The target is a chorismate–pyruvate lyase family protein from Catenovulum sediminis, possibly just one domain of it: MTFPVGDSANWQPKIDAPEIVLDWLLDPASLTAKLKSMYCNFSVQVLGQCWLTDHNKITNSVFSCSEYLVREVLLICNQQAMVYAHTCIPKTSLTQENLFLTELGTQPLGEALFARPDMRRTNIELAIIPDTSRIYKFASQLSSEGNLQSKQLYGRRSIFELNQSPLSVAEIFLPTSPLYNR

The starting binder is a nanobody: QVQLVESGGGLVQAGGSLRLSCAASGRDFSNDVMAWFRQAPGKEREFVAAVLGEDLTVYADSVKGRFTISRDNAKNTVFLQMNSLKPEDTAVYYCAAVGVFDRIRDRDEYDYWGQGTQVTVSS

Predicted complex (target, then binder):
């Protein structure tokens, strides 16, 4: 599975999931900061970043804009991929003040967002990731066995605003994530 | 075969204007970032301007307000309108393109390059 993987899932305000999972998904703090506090080594592996026009089924449909900047990364903790993240930024949100989003490199997006005093998170949606989805198939390819044996995966999708300019961030917790541990 | 071919360079007096063109062929560039870089003698190739999609533009601080990048996706052509030219703008100007990138201003991100066109600004 090659870039872009996408953020396609049945995003809902609520899902039926264990309390420990919901505590992770609904935590309002920066996920980047949380992972950095838990692990000695944190890094970002960029899977890709590109401009997309009115493409359809792999792009985020939350926004009514026809052109998007898409960025996909893995959050790596102690050399293990913990989170797959998909960011979608409408063209109209790439104002002069937000052009730094085209220059992130390996900088964690959460670090850049939470450093902005004008940032707000305006919505969080949750999903159980279908095993038929592109995301689940991608997560399976990251497994050493090439499958997840029907393990259930979870994700969240946040809407952030920078100077009233929205962007979406979907974060899917991969099997190595601590929310799957007891 | 992918090609980027620059044209429109030349000699101009300070305060003058030039318009550079870059003809792209060999694939669909409509979703690519198209950019101009320049290299003065003895210096590293440096970012000048980029356009994402149809009209989202990014400029180096040294050219902002003087240069305008634009593109015509129907003709796979990118332009750089250079006004109020200064002797320090003297360089070989290169057209470049990339689909997947981390940092739009980083020359190492770009997959396709033209051969360059000389711009010389005399005092």
């Amino acid at each position: 599975m090659t870039f872009p993987v996408g953020d396609s899932a049945n995003w809902q305000p609520k899902i039926d999931a264990p309390e420990i999972v919901l505590d992770w998904l609904l935590d309002p703090a920066s996920l980047t900061a949380k992972l950095k506090s838990m692990y000695c080594n944190f890094s970002v592996q960029v899977l890709g970043q590109c401009w997309l026009t009115d493409h359809n089924k792999i792009t985020n449909s939350v926004f009514s804009c026809s052109e998007y900047l898409v960025r996909e990364v893995l959050l790596i903790c102690n050399q293990q991929a913990m989170v797959y993240a998909h960011t979608c930024i409408p063209k109209t949100s790439l104002t002069q003040e937000n052009l730094f989003l085209t220059e992130l490199g390996t900088q964690p997006l959460g670090e850049a967002l939470f450093a902005r005093p004008d940032m707000r998170r305006t919505n969080i949606e949750l999903a159980i990731i279908p095993d038929t989805s592109r995301i689940y198939k991608f997560a399976s390819q990251l497994s050493s066995e090439g499958n997840l044996q029907s393990k259930q995966l979870y994700g969240r999708r946040s809407i952030f605003e920078l100077n009233q300019s929205p962007l979406s961030v979907a974060e899917i917790f991969l099997p190595t994530s601590p929310l799957y541990n007891r | 075969q992918v090609q980027l071919v620059e044209s429109g360079g030349g000699l101009v007096q300070a305060g003058g204007s030039l318009r550079l063109s870059c003809a792209a062929s060999g694939r669909d560039f409509s979703n690519d970032v198209m950019a101009w870089f320049r290299q003065a003698p003895g210096k590293e190739r440096e970012f000048v301007a980029a356009v994402l999609g149809e009209d989202l533009t990014v400029y180096a601080d040294s050219v902002k307000g003087r240069f305008t990048i634009s593109r015509d996706n129907a003709k796979n052509t990118v332009f750089l309108q250079m006004n109020s030219l200064k002797p320090e703008d003297t360089a070989v100007y290169y057209c470049a393109a990339v689909g997947v990138f981390d940092r739009i201003r980083d020359r190492d991100e770009y997959d396709y390059w033209g051969q360059g066109t000389q711009v010389t600004v005399s005092s």

Numbering runs sequentially along each chain, not by an antibody scheme. The site spans a target strand running from Val46 to Trp51, neighbouring Glu67 and Leu69, and a stretch of helices and loops from Lys91 to Thr106. The nanobody's CDR2 sits around target Trp51, while CDR3 reaches both the strand and the region around target Thr102. Every structure and every change in binding here is computed, not measured.

The first design mutates phenylalanine 101 to threonine and isoleucine 104 to threonine, and is predicted to weaken the association greatly. In the starting binder, Phe101 packs against target Gln49 and Leu69, and Ile104 against target Thr102, each also pairing backbone to backbone. The variant has no reliable placement. Small, polar threonines probably offer too little hydrophobic surface, though the blame cannot be divided.

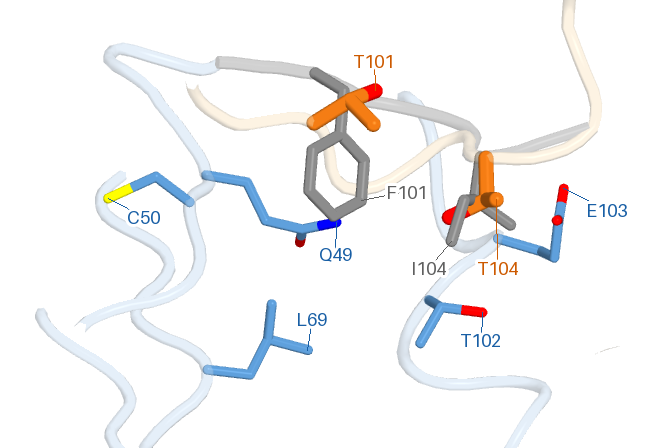
Threonines 101 and 104, laid onto the earlier pose near target Gln49, Leu69 and Thr102, with old side chains gray, new ones orange and target residues blue. In every panel, a dashed line is a polar contact in that particular model; the description keeps to bonds found in a majority of the models.

According to the structural model, mutating glycine 99 to arginine and phenylalanine 101 to glycine sharply decreases binding, leaving no trustworthy pose. Gly99 only grazes target Gln49, Cys50 and Trp51. The likelier culprit is glycine at 101, which removes the ring and loosens a backbone that pairs with the target strand.

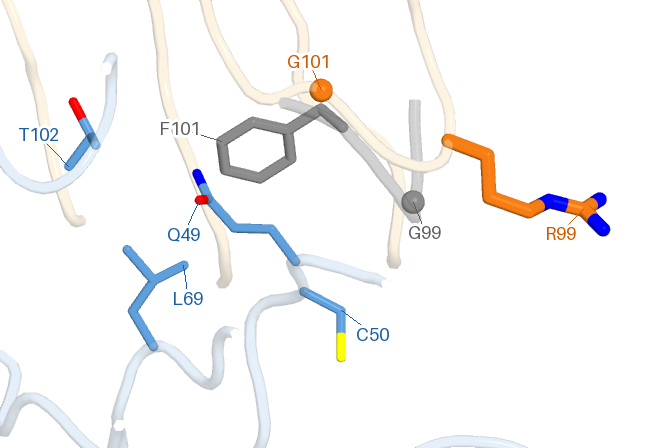
Phenylalanine 101 to glycine and glycine 99 to arginine, with target Gln49, Cys50, Leu69 and Thr102.

Now take glycine 53 to tryptophan, aspartate 55 to tryptophan and valine 100 to phenylalanine. Together they are predicted to hurt binding badly. Gly53 brushes target Trp51 and Glu67, Asp55 forms a salt bridge with target Lys91, and Val100 rests on target Phe3 and Gly48. Crowding and the lost charge could each explain why the variant finds no dependable pose.

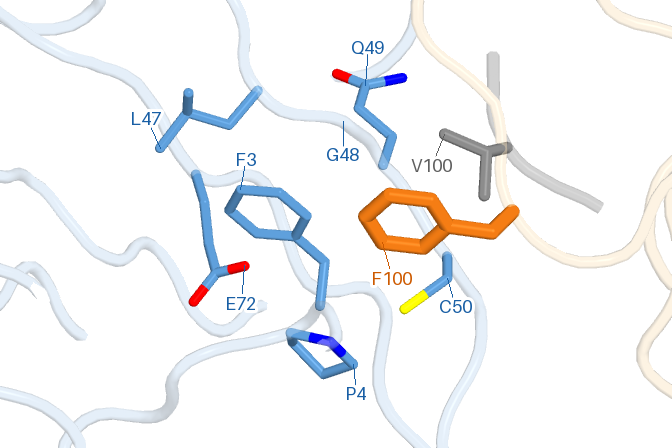
Valine 100 to phenylalanine, with target Phe3, Gly48, Gln49 and Cys50.

The predicted affinity conferred by leucine 52 to methionine with isoleucine 104 to leucine trails that of the current lead, still the starting binder. Met52 keeps target Trp51 and adds Thr102, and binder Leu56 picks up target Leu99. Leu104, however, loses both the packing and the backbone hydrogen bond to target Thr102. Perhaps isoleucine's branch at the beta carbon helps hold the loop there.

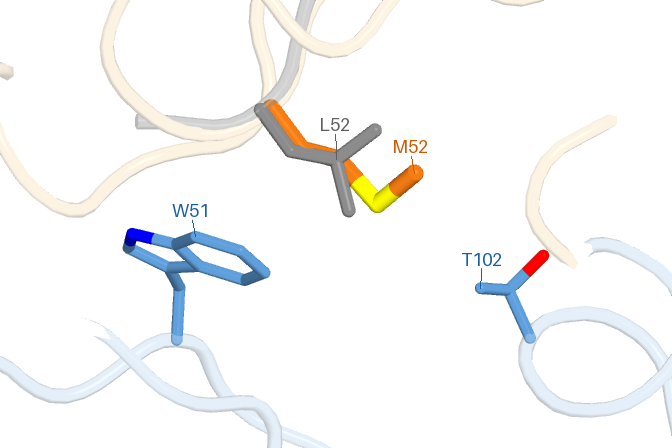
Leucine 52 to methionine, with target Trp51 and Thr102.

Mutating phenylalanine 101 to tyrosine may render the binder less potent, the model suggests, and its placement becomes uncertain. The only addition is a hydroxyl, so I infer that the ring's berth against target Gln49 and Leu69 lacks either room or a partner for a polar tip.

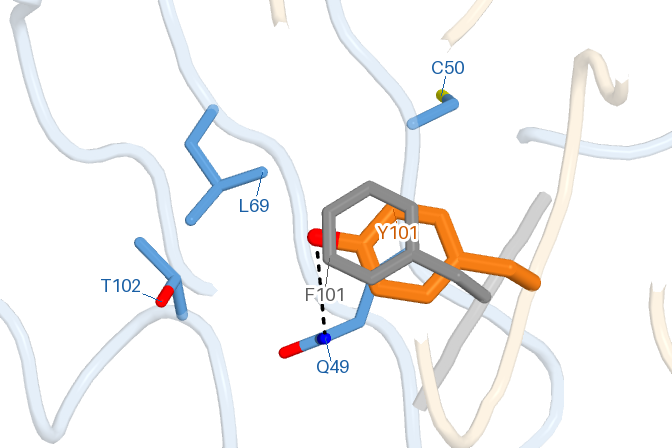
Phenylalanine 101 to tyrosine, with target Gln49, Cys50, Leu69 and Thr102.

Relative to the current lead, glycine 53 to asparagine greatly weakens the predicted association, and no convincing complex emerges. Glycine's light touch on target Trp51 and Glu67 hardly accounts for that. The CDR2 turn may need its flexibility, or simply the space it leaves.

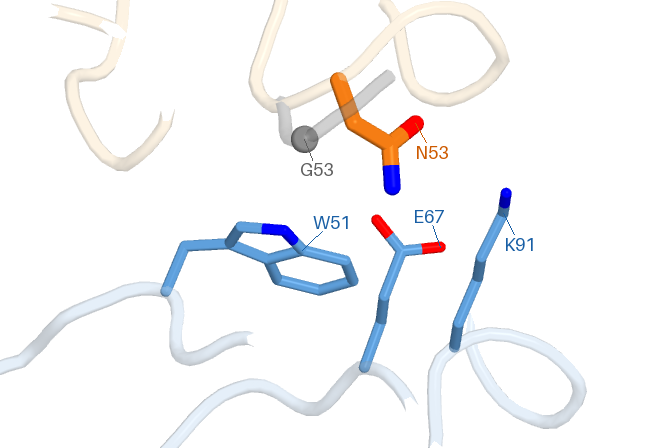
Glycine 53 to asparagine, with target Trp51, Glu67 and Lys91.

In the model, combining leucine 52 to phenylalanine, glycine 99 to arginine and aspartate 102 to lysine greatly increases binding, and this design becomes the current lead. Phe52 spans target Trp51 and Thr102, where leucine packed only against the tryptophan. Arg99 merely skims target Gln49 and Cys50. Lys102 retains target Val46 and the backbone hydrogen bond to Gln49 but leaves Gly105, while binder Ile104 loses its backbone bond to target Thr102. The broader ring or the more positive CDR3 could contribute, but neither is isolated, and the contacts alone don't explain so large a gain.

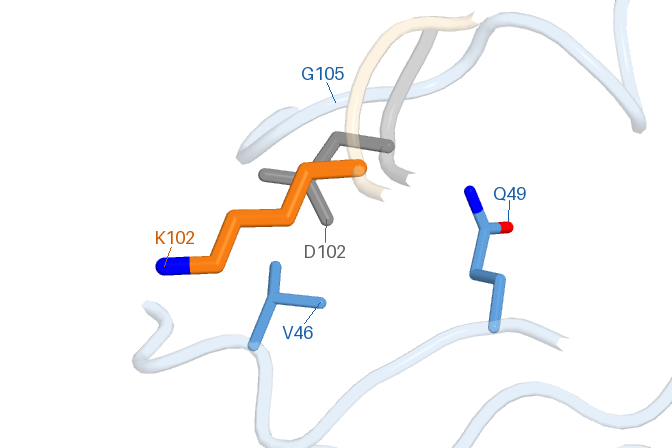
Aspartate 102 to lysine, with target Val46, Gln49 and Gly105.

Let's talk about serine 30 to asparagine with glycine 53 to alanine. The pair is expected to hurt binding. Asn30 brings a previously disengaged position within slight reach of target Trp51 and Thr53. Ala53 packs against target Trp51 and Lys91, but binder Asp55 loses its salt bridge to that lysine. Even a methyl group may disturb this corner.

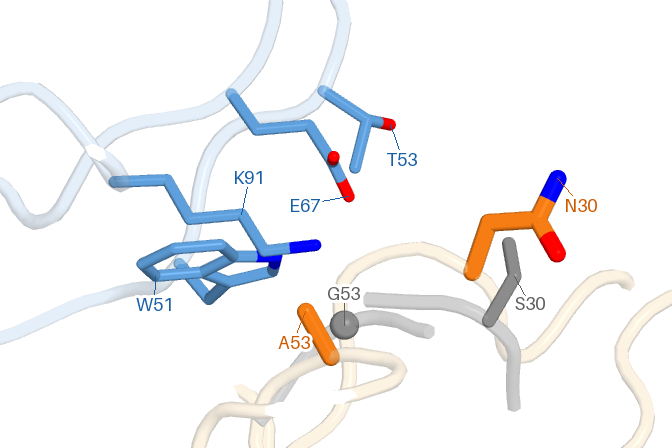
Glycine 53 to alanine and serine 30 to asparagine, with target Trp51, Thr53, Glu67 and Lys91.

With aspartate 55 to tyrosine, computed affinity falls far behind that of the current lead, and the pose becomes unreliable. A bulky neutral ring cannot replace the carboxylate paired with target Lys91, and this lone mutation suggests that the salt bridge matters.

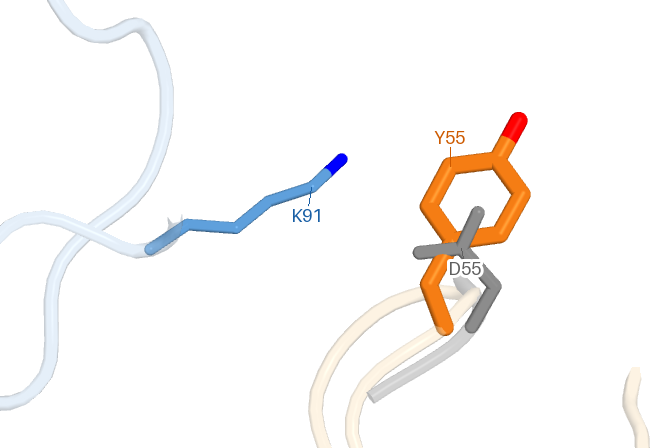
Aspartate 55 to tyrosine, with target Lys91.

Asparagine 31 to lysine, phenylalanine 52 to tryptophan and lysine 102 to glutamine together may render the binder far less potent, with no credible modelled complex. In the lead, Asn31 hydrogen-bonds to target Thr53, Phe52 fits against target Trp51 and Thr102, and Lys102 lies on target Val46. A lost hydrogen bond, an oversized ring and a lost charge are all plausible causes.

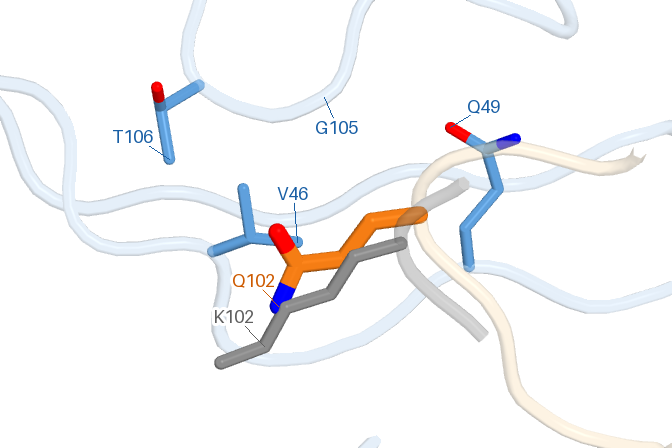
Lysine 102 to glutamine, with target Val46, Gln49, Gly105 and Thr106.

Arginine 99 to lysine leaves the predicted association essentially unaltered, so the lead keeps arginine. Both only graze target Gln49 and Cys50, with lysine also brushing Trp51. Nothing here seems to need the guanidinium group, although the swap leaves the role of charge untested.

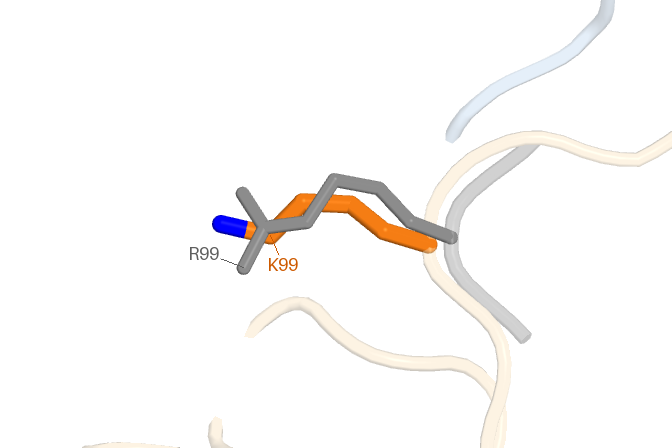
Arginine 99 to lysine, with no target residue near enough to draw.

According to the model, phenylalanine 52 to serine drastically decreases binding, and the binder no longer docks convincingly. Serine is presumably too short and polar to cover target Trp51 and Thr102 as the ring does.

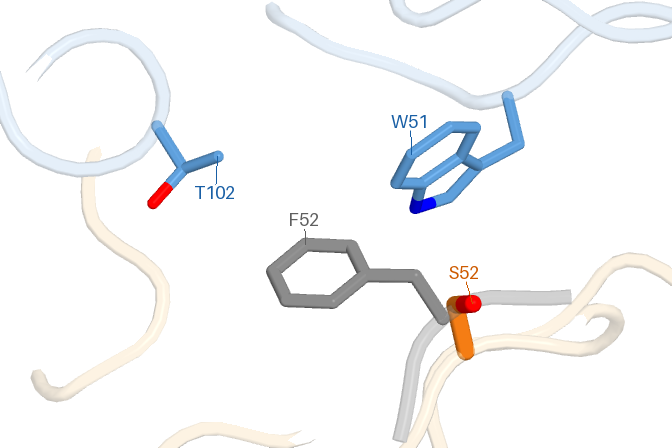
Phenylalanine 52 to serine, with target Trp51 and Thr102.

Consider valine 58 to threonine with valine 100 to histidine. The pair is predicted to help binding and is carried forward as the current lead. Position 58 stays peripheral, shifting its faint contact from target Thr102 and Glu103 to Leu99. His100 keeps target Phe3, trades Gly48 for Cys50 and hydrogen-bonds to the backbone of Gln49, which valine's side chain cannot do. That is an attractive explanation, but the mutations are not separated and the loop also resettles. Binder Phe101 gains target Thr102, Arg103 bonds to the backbone of target Glu103, and Lys102 regains target Gly105 while losing its bond to Gln49.

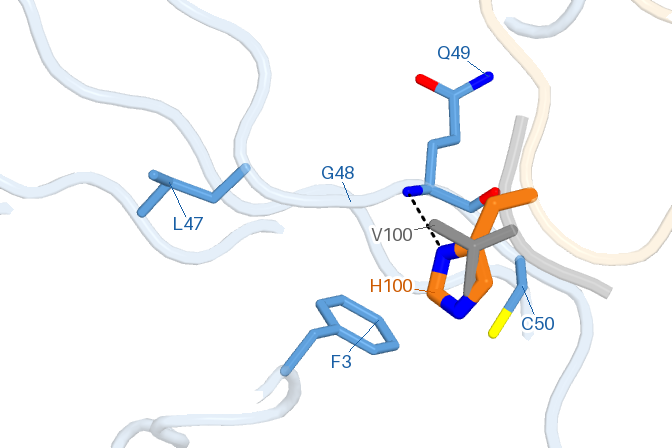
Valine 100 to histidine, with target Phe3, Gly48, Gln49 and Cys50.

The computed affinity with arginine 103 to tyrosine trails that of the current lead. Arginine lies along target Glu103, Leu104 and Gly105 and bonds to the glutamate's backbone, whereas tyrosine retains only Gly105. Binder Phe52 and Phe101 both lose target Thr102, and Phe101 also loses Leu69. Gains by His100 on target Gly48 and Lys102 on target Gln49 apparently do not compensate. The long, flexible arginine may help seat the whole loop.

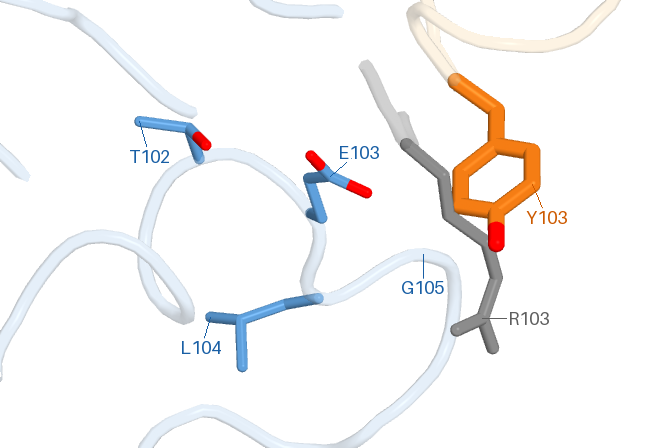
Arginine 103 to tyrosine, with target Thr102, Glu103, Leu104 and Gly105.

Isoleucine 104 to valine may render the binder more potent, the model indicates, and it joins the current lead. Ile104 has by now recovered its backbone pairing with target Thr102. Valine preserves this, the packing there and a backbone hydrogen bond to target Glu103. The only new contact, binder Asp55 nearing the like-charged target Glu67, looks unfavourable, so the contacts don't explain the gain. Valine may simply fit more easily while keeping the beta branch.

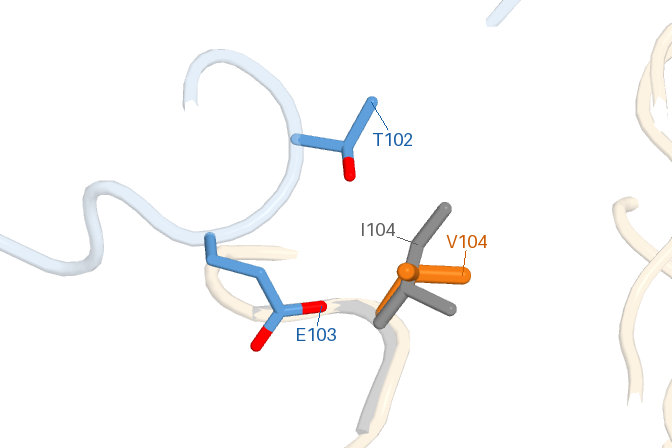
Isoleucine 104 to valine, with target Thr102 and Glu103.

Relative to the current lead, phenylalanine 52 to leucine, glycine 53 to valine and threonine 57 to valine weaken the predicted association. Leu52 still covers target Trp51 and Thr102 and adds a backbone hydrogen bond to the tryptophan. Val53 packs against target Trp51 and Lys91, while position 57 stays marginal beside target Gln96 and Leu99. However, binder Glu54 exchanges its backbone bond to target Glu67 for packing, and Val104 loses its packing against target Thr102. Although Asp55 moves clear of target Glu67, a side chain at 53 may again be distorting CDR2.

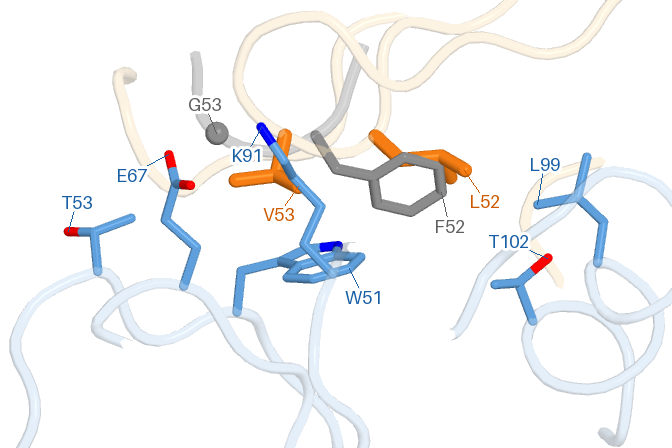
Phenylalanine 52 to leucine and glycine 53 to valine, with target Trp51, Glu67, Lys91 and Thr102.

The best design overall carries Phe52, Thr58, Arg99, His100, Lys102 and Val104. It has a confidently modelled interface and is predicted to bind far better than the start. Its sequence is: QVQLVESGGGLVQAGGSLRLSCAASGRDFSNDVMAWFRQAPGKEREFVAAVFGEDLTTYADSVKGRFTISRDNAKNTVFLQMNSLKPEDTAVYYCAAVRHFKRVRDRDEYDYWGQGTQVTVSS

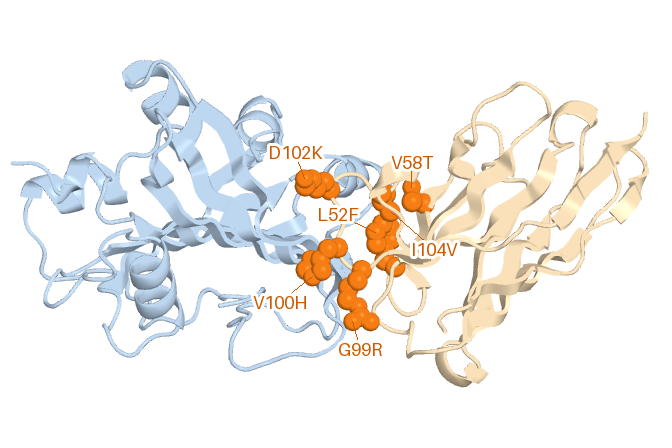
The whole final complex, target pale blue and binder pale orange, with side chains that differ from the start as orange spheres.

For this target, the predictions favour a CDR3 that pairs its backbone with target Gln49 and Thr102. They favour phenylalanine at binder position 101, against target Leu69, arginine at 103, along target Glu103 to Gly105, and a compact, beta-branched hydrophobe at 104, with valine the best tried. Histidine at 100 and lysine at 102 belong to the best design, though each arrived with other mutations, and arginine and lysine serve equally at 99. In CDR2, the predictions favour a substantial hydrophobe at 52 against target Trp51 and Thr102, glycine at 53, and aspartate at 55 facing target Lys91. They argue against serine at 52, every side chain tried at 53, aromatics at 55, tyrosine at 103, and shrinking or hydroxylating the ring at 101.